# Fitting a helical minibinder to a mostly polar surface

How does a small protein hold on to a surface that water already suits well? The site on this target, a putative transcriptional regulator from Kangiellaceae, is rich in hydroxyls, amides and charges, with few hydrophobic side chains. Any polar group that a binder covers gives up water, and the interface has to repay that cost.

The target sequence: MSNKALLGKRAEDLSNLIEQQTQPIFDSLGIIVPIKSCSTLLCLQEVAHSSLADIARKLEQSHQLVKQKLPKLIKLGLIKQQPDKEDKRRTLYSLTTKGISQTSKIQTYLAQSEQLVESISKDVGIDVFEAIDKAIKTMQEKTLWERYKGAP

The starting design, a 64-residue minibinder: SIREVLRKMAEEYAIRVSRGESDEADEIGNEFLPAARRYAREVGNPEAFRIGLEMFVDFIEERQ

Backbone model:
């Protein structure tokens, strides 16, 4: 892809590649958590007995996206649900013992993953994480719309 | 001390697991997490949480 105007597509391509290449690493470490659901489990590690709304708020994800992830996590035996005693129309979620073990494995991988990112940056010749982080921050300070209006 | 409290939680957890009391064991695990986080904050070392969690999980898996 040589067209710089397609930055959004290349960012998506990179994200998909990271997900695909992480899977065999998870397999080797015995992590059965879906890669896209790791943050949900880590959220419940932070705050036990959380509602769907609490999880969605903390993760800055839609209620629908979080709701889609929960059934598989329950099926895998990683989380369980129970009615909220204060409002039995709400459901509270918490980690099982298996879920706690899986979050520990995920955190060990995350501690190691910085070396993987550094290895990529070494091959590229620039700090890829820092470049992406700076791009995000500058876009938060000056939007694409503001740049479009001010373009010479 | 908080370290002794965490150790006793791990021991009680192991007892509940050995008796097949999975709901009670899960609750102890969910109580362990915030206690371990408080300890990590008190000692000023975020790695203490991860290490404590690994020790807890290793203790659990040794009894399986």
């Amino acid at each position: 892809m040589s067209n710089k105007a397609l930055l959004g597509k290349r960012a998506e391509d990179l994200s998909n590649l990271i997900e695909q290449q992480t899977q065999p690493i998870f397999d080797s470490l015995g992590i059965i958590v879906p890669i896209k659901s790791c943050s949900t489990l880590l959220c419940l590690q932070e705050v036990a007995h959380s509602s769907l709304a609490d999880i969605a708020r903390k993760l800055e994800q839609s209620h629908q996206l979080v709701k889609q992830k929960l059934p598989k996590l329950i099926k895998l035996g990683l989380i369980k649900q129970q009615p909220d005693k204060e409002d039995k129309r709400r459901t509270l979620y918490s980690l099982t013992t298996k879920g706690i073990s899986q979050t520990s494995k995920i955190q060990t991988y995350l501690a190691q993953s910085e070396q993987l990112v550094e290895s990529i940056s070494k091959d590229v010749g620039i700090d890829v994480f820092e470049a992406i982080d700076k791009a995000i921050k500058t876009m938060q300070e000056k939007t694409l719309w503001e740049r479009y209006k001010g373009a010479p | 001390s908080i370290r002794e409290v965490l150790r006793k939680m791990a021991e009680e957890y192991a007892i509940r697991v050995s008796r097949g009391e999975s709901d009670e064991a899960d609750e102890i695990g969910n109580e362990f997490l915030p206690a371990a986080r408080r300890y990590a904050r008190e000692v000023g070392n975020p790695e203490a949480f991860r290490i404590g969690l690994e020790m807890f999980v290793d203790f659990i898996e040794e009894r399986q």

All structures and effects on binding here come from computation, not measurement. Each step makes one or more changes to the baseline, the best design so far.

## The second helix

What happens when the binder takes on an aromatic ring through N30Y? Predicted binding is reduced. N30 rests against the target's A48 and hydrogen bonds to the backbone of its L95. The variant cannot be placed reliably, but a bulky tyrosine is probably unable to copy the short amide's geometry.

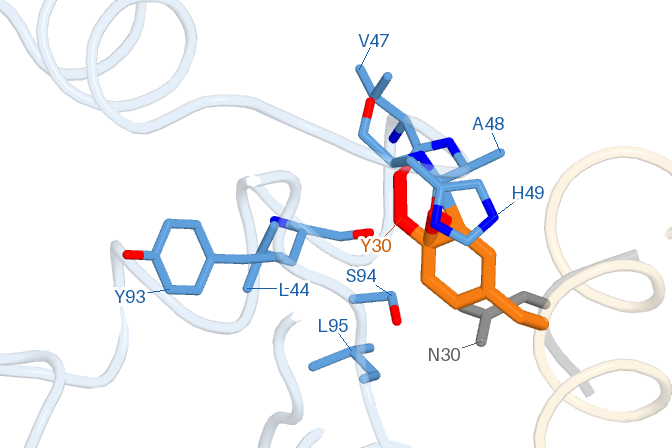
N30Y near target A48, H49 and L95, with the old side chain gray, the new one orange and target residues blue. Throughout, dashed lines are the polar contacts of just the one model drawn; the description keeps to bonds found in a majority of the models.

Can leucine stand in for aspartate, as in D26L? The predicted effect is negative. The binder's D26 lies against target K80 and T96, forms a salt bridge with that lysine, and hydrogen bonds to target T97, including its backbone. Leucine's position is uncertain, but its side chain can supply neither charge nor hydrogen bonds.

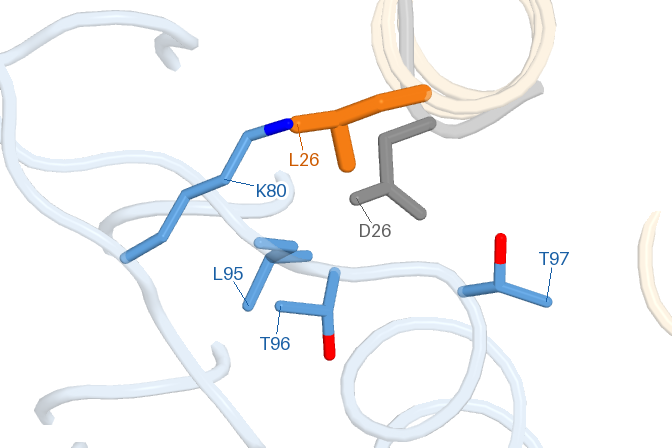
D26L, overlaid on the earlier design's pose, with target K80, T96 and T97.

How does G29A+R37V fare? Predicted affinity decreases. In the baseline, G29 only grazes target I100, while R37 hydrogen bonds to target Q45 and lies along E46, pairing with its charge. No dependable arrangement emerges for the variant. Losing arginine is a plausible cause, though this step cannot separate the changes.

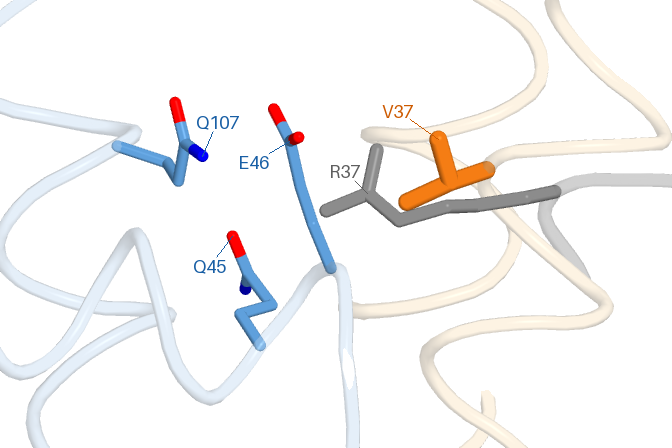
R37V with target Q45, E46 and Q107.

What about D26H+N30I? Binding is predicted to be reduced, and the new contacts are uncertain. Histidine lacks the negative charge that meets target K80, and isoleucine has no side-chain amide to offer the backbone of target L95. Either loss could matter.

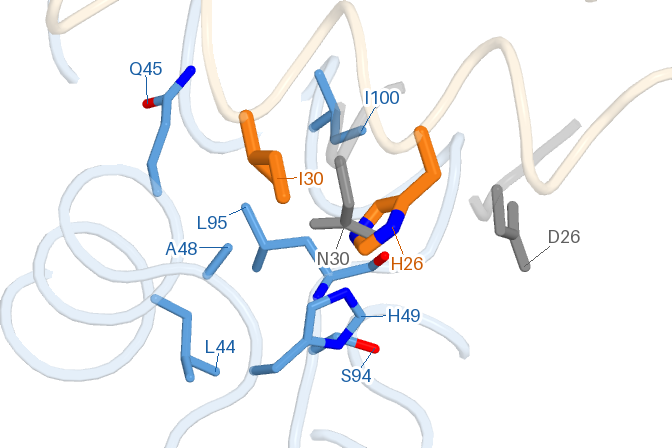
D26H+N30I near target A48, H49, S94 and L95.

Suppose D26L comes with a polar neighbor, in A25T+D26L: what then? The predicted effect is again negative, with no trustworthy placement. The binder's A25 only brushes target T97, and a threonine there apparently cannot make up for the aspartate's bonds to target K80 and T97.

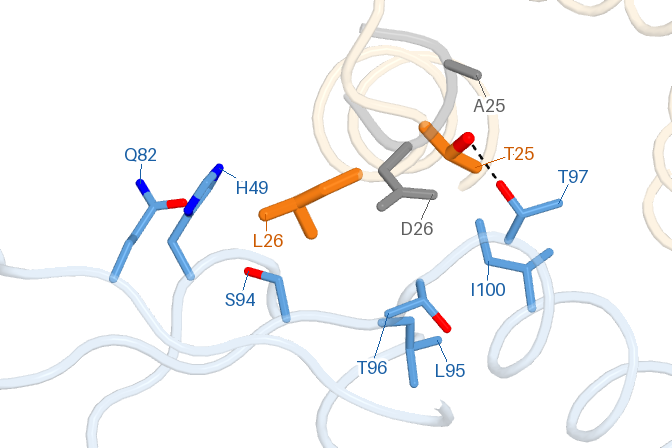
A25T+D26L near target L95, T96 and T97.

What does reversing a charge with D23R do? It decreases predicted affinity. The binder's D23 forms a salt bridge with target K80. Arginine would bring like charges together, so repulsion is a reasonable inference, although the modelled complex is too uncertain to show it. The starting design remains the baseline.

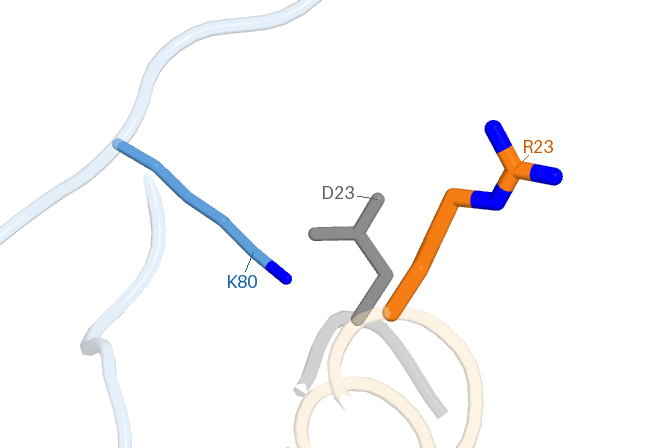
D23R with target K80.

## The first and third helices and their neighbor

What follows from Y13W+R50T, with a change in each outer helix? Predicted binding is improved, and both changes enter the baseline. Y13 rests on target T97; W13 keeps that contact and adds a hydrogen bond, for which its ring NH is a suitable donor. R50 skims target Q107, T108 and A111, whereas T50 has no lasting contact. The new bond is an attractive explanation, but neither change is tested alone.

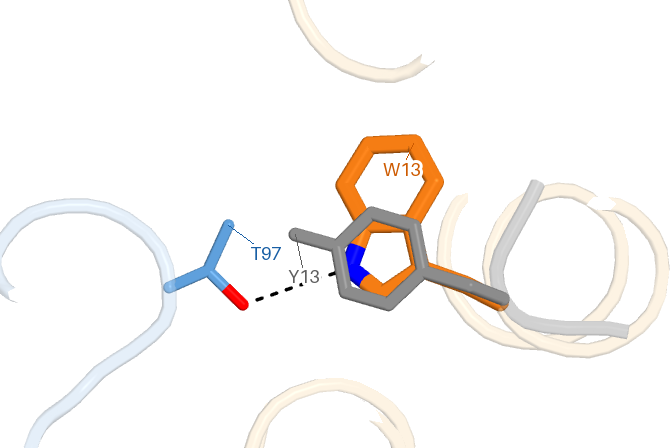
Y13W with target T97.

Back on the second helix, what if E27N+R37Y removes a pair of charges? Predicted affinity decreases sharply. E27 hydrogen bonds to target H49, and in this baseline R37 bonds to the backbone of target Q45 while leaning on E46. A shorter amide and a rigid ring may miss those partners, though their positions are unresolved.

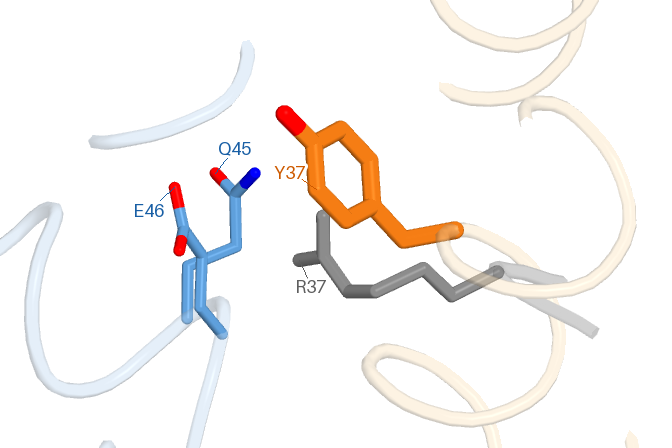
R37Y with target Q45 and E46.

Can histidine take the aspartate's role in D23H? Predicted binding is reduced. H23 still reaches target K80, but through a hydrogen bond in place of the salt bridge. Together with D23R, this suggests that the negative charge itself is useful.

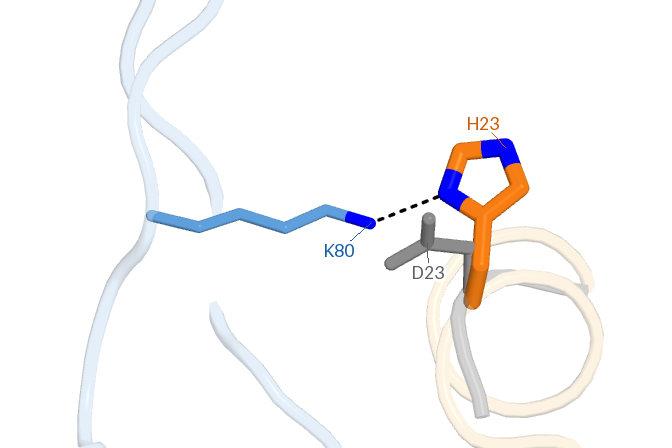
D23H with target K80.

How does the third helix respond to L53V+I60Q? The effect on predicted binding is negative. L53 sits against target S104, and I60 against target T97. Afterwards, V53 scarcely reaches the target's Q45, I100 and S104, and Q60 only brushes its T97 and S101. Looser packing at either position could be responsible, since even polar residues offer surface for a hydrocarbon to rest on.

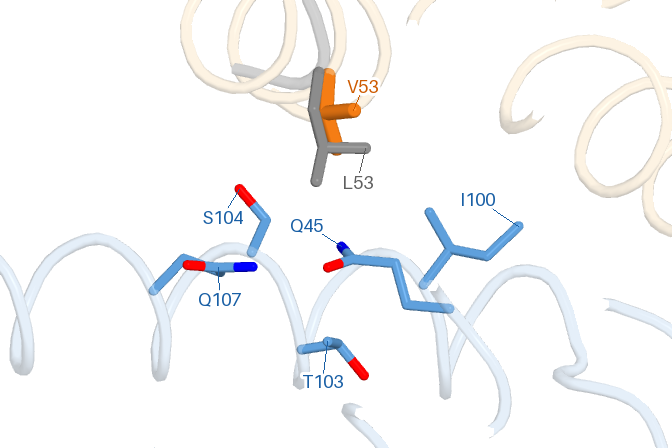
L53V near target Q45, I100 and S104.

## The far end of the second helix

Is a neutral polar side chain enough, as in R37Q? Predicted affinity decreases. Q37 stays against target E46 but loses the hydrogen bond to the backbone of target Q45. Elsewhere, the binder's E54 gains packing against target T108, apparently too little to compensate. Arginine's reach, its charge or both seem to count.

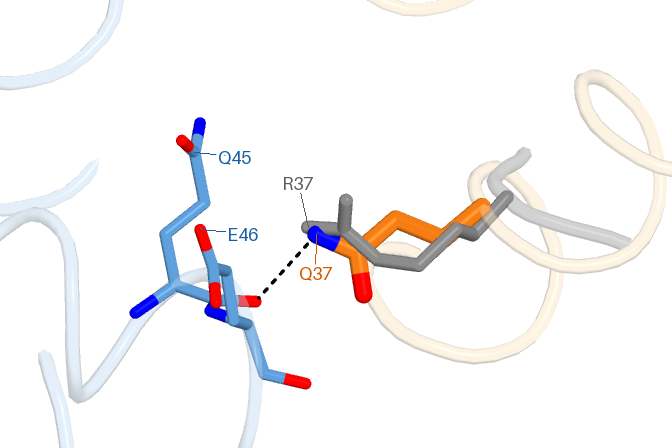
R37Q with target Q45 and E46.

And a small hydroxyl, with R37S? Here too, predicted binding is reduced. The variant has no reliable placement, but serine is probably too short to reach target Q45 and E46 as arginine does.

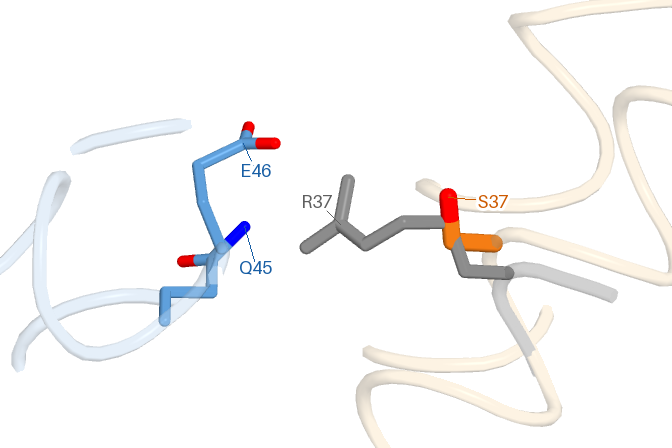
R37S with target Q45 and E46.

What does P34V do, about a turn back along the helix? Predicted affinity increases greatly, and V34 joins the baseline. Neither proline nor valine touches the target consistently, and the binder's E54 even loses its hydrogen bond to target T108, so contacts do not explain the gain. Proline lacks the backbone NH that a helix uses for hydrogen bonding. Replacing it may steady the segment carrying the binder's N30, L33 and R37.

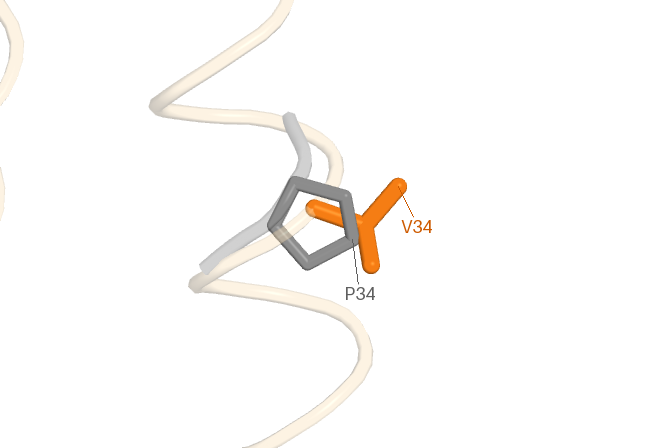
P34V, with no target residue close enough to be drawn.

## The hydrophobic face and the residues around it

How does a larger hydrophobic group fare in L53F? The predicted effect is strongly negative. F53 keeps leucine's contact with target S104 and also presses against target Q45 and I100, so more contact need not mean a better fit. The ring may crowd the interface. With the earlier valine, which came with another change, this hints that leucine is about the size that fits.

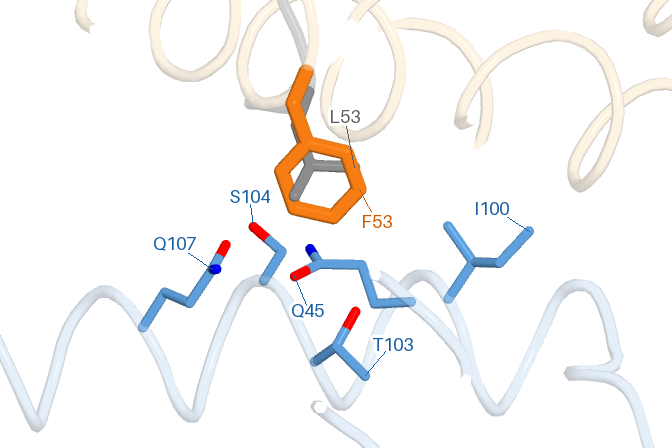
L53F near target Q45, I100 and S104.

What comes of D26H+F49N? Predicted binding is greatly reduced. The step removes both the carboxylate that engages target K80 and T97 and the ring that lies against target Q45. The replacements cannot be located with confidence, and their shares of the loss are unknown.

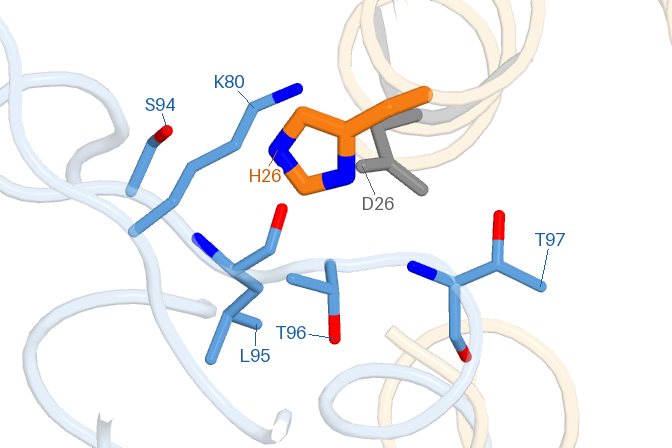
D26H, overlaid on the earlier design's pose, with target K80, T96 and T97.

What if V17A+G52L takes bulk from the first helix and adds it to the third? Predicted binding is improved, and the pair is carried forward. Neither position keeps up contact with the target, before or after. The binder's own helices may pack better, or replacing glycine may stiffen the third, but these are inferences and neither change can be credited alone.

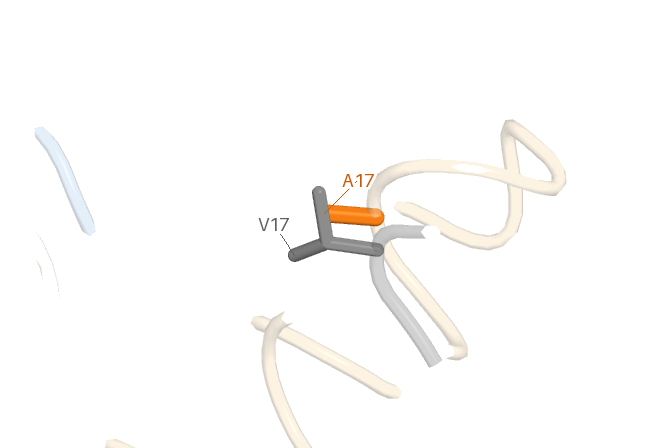
V17A, with no target residue near enough to be drawn.

## The contact face of the second helix

How does D26L behave in this baseline? Predicted affinity decreases steeply. D26 still holds its salt bridge to target K80 and its hydrogen bonding to target T97, while the leucine variant finds no convincing position. The changes adopted elsewhere do not appear to make this polar anchor dispensable.

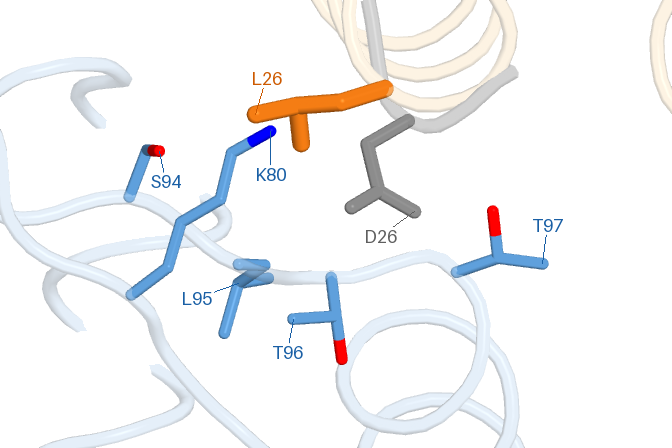
D26L, superimposed on the earlier design's pose, with target K80, S94, T96 and T97.

What happens with L33Y+R37K, which adds a ring and swaps one positive side chain for another? The predicted effect is large and negative. L33 nestles against target Q45 and I100, whereas Y33 keeps only Q45. K37 stays against target E46 and gains a salt bridge to it, but loses arginine's hydrogen bond to target Q45. Either loss, or both together, may outweigh the new charge pair.

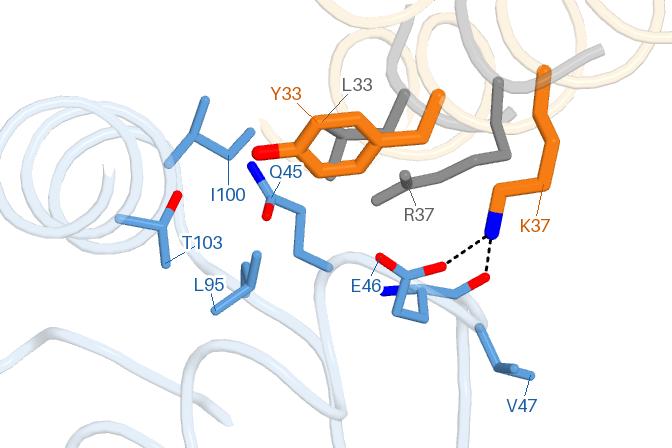
L33Y+R37K near target Q45, E46 and I100.

Does lengthening an amide by one carbon matter, as in N30Q? Predicted binding is reduced. Q30 preserves the hydrogen bond to the backbone of target L95 but no longer rests on target A48. Asparagine's compact shape seems to allow both at once, a reading that also fits the tyrosine and isoleucine variants.

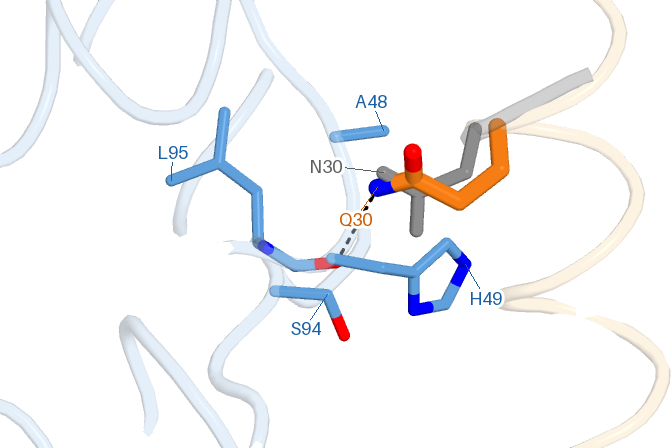
N30Q with target A48, H49, S94 and L95.

## The interface as a whole

The best design overall carries Y13W+V17A+P34V+R50T+G52L. Its predicted binding is greatly improved over the start, and its interface is modelled with confidence.

Its sequence: SIREVLRKMAEEWAIRASRGESDEADEIGNEFLVAARRYAREVGNPEAFTILLEMFVDFIEERQ

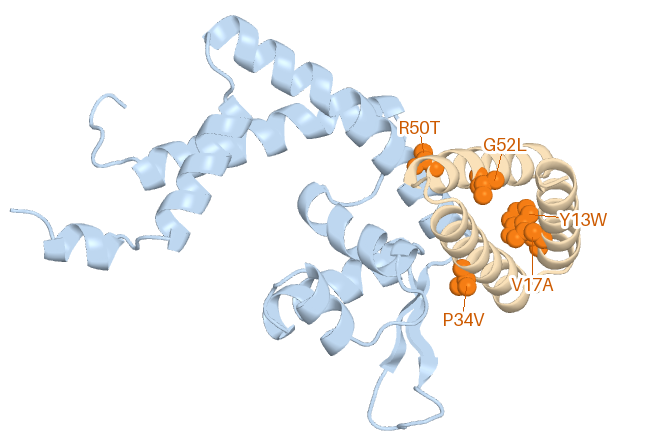
The whole final complex, with the target pale blue, the binder pale orange and side chains that differ from the start as orange spheres.

So what does this target want from a binder? The predictions favor closely matched polar groups along the second helix. These are aspartates at binder positions 23 and 26 for target K80, with D26 also bonding to target T97, a short amide at 30 for the backbone of target L95, and arginine at 37 for target Q45 and E46.

Around these, they favor well-fitted hydrophobic packing: the binder's L33 against target Q45 and I100, F49 against target Q45, L53 against target S104, and the unvaried V57 against target S101. The binder's W13 both packs against target T97 and hydrogen bonds to it. Support for binder positions 13, 33 and 49 comes only from paired changes.

The predictions disfavor removing or reversing the aspartates' charges, enlarging the binder's N30 or L53, and shortening its R37. They also reward attention to residues with no steady hold on the target, favoring the binder's A17 and L52 as a pair and, most clearly, valine over a mid-helix proline at position 34.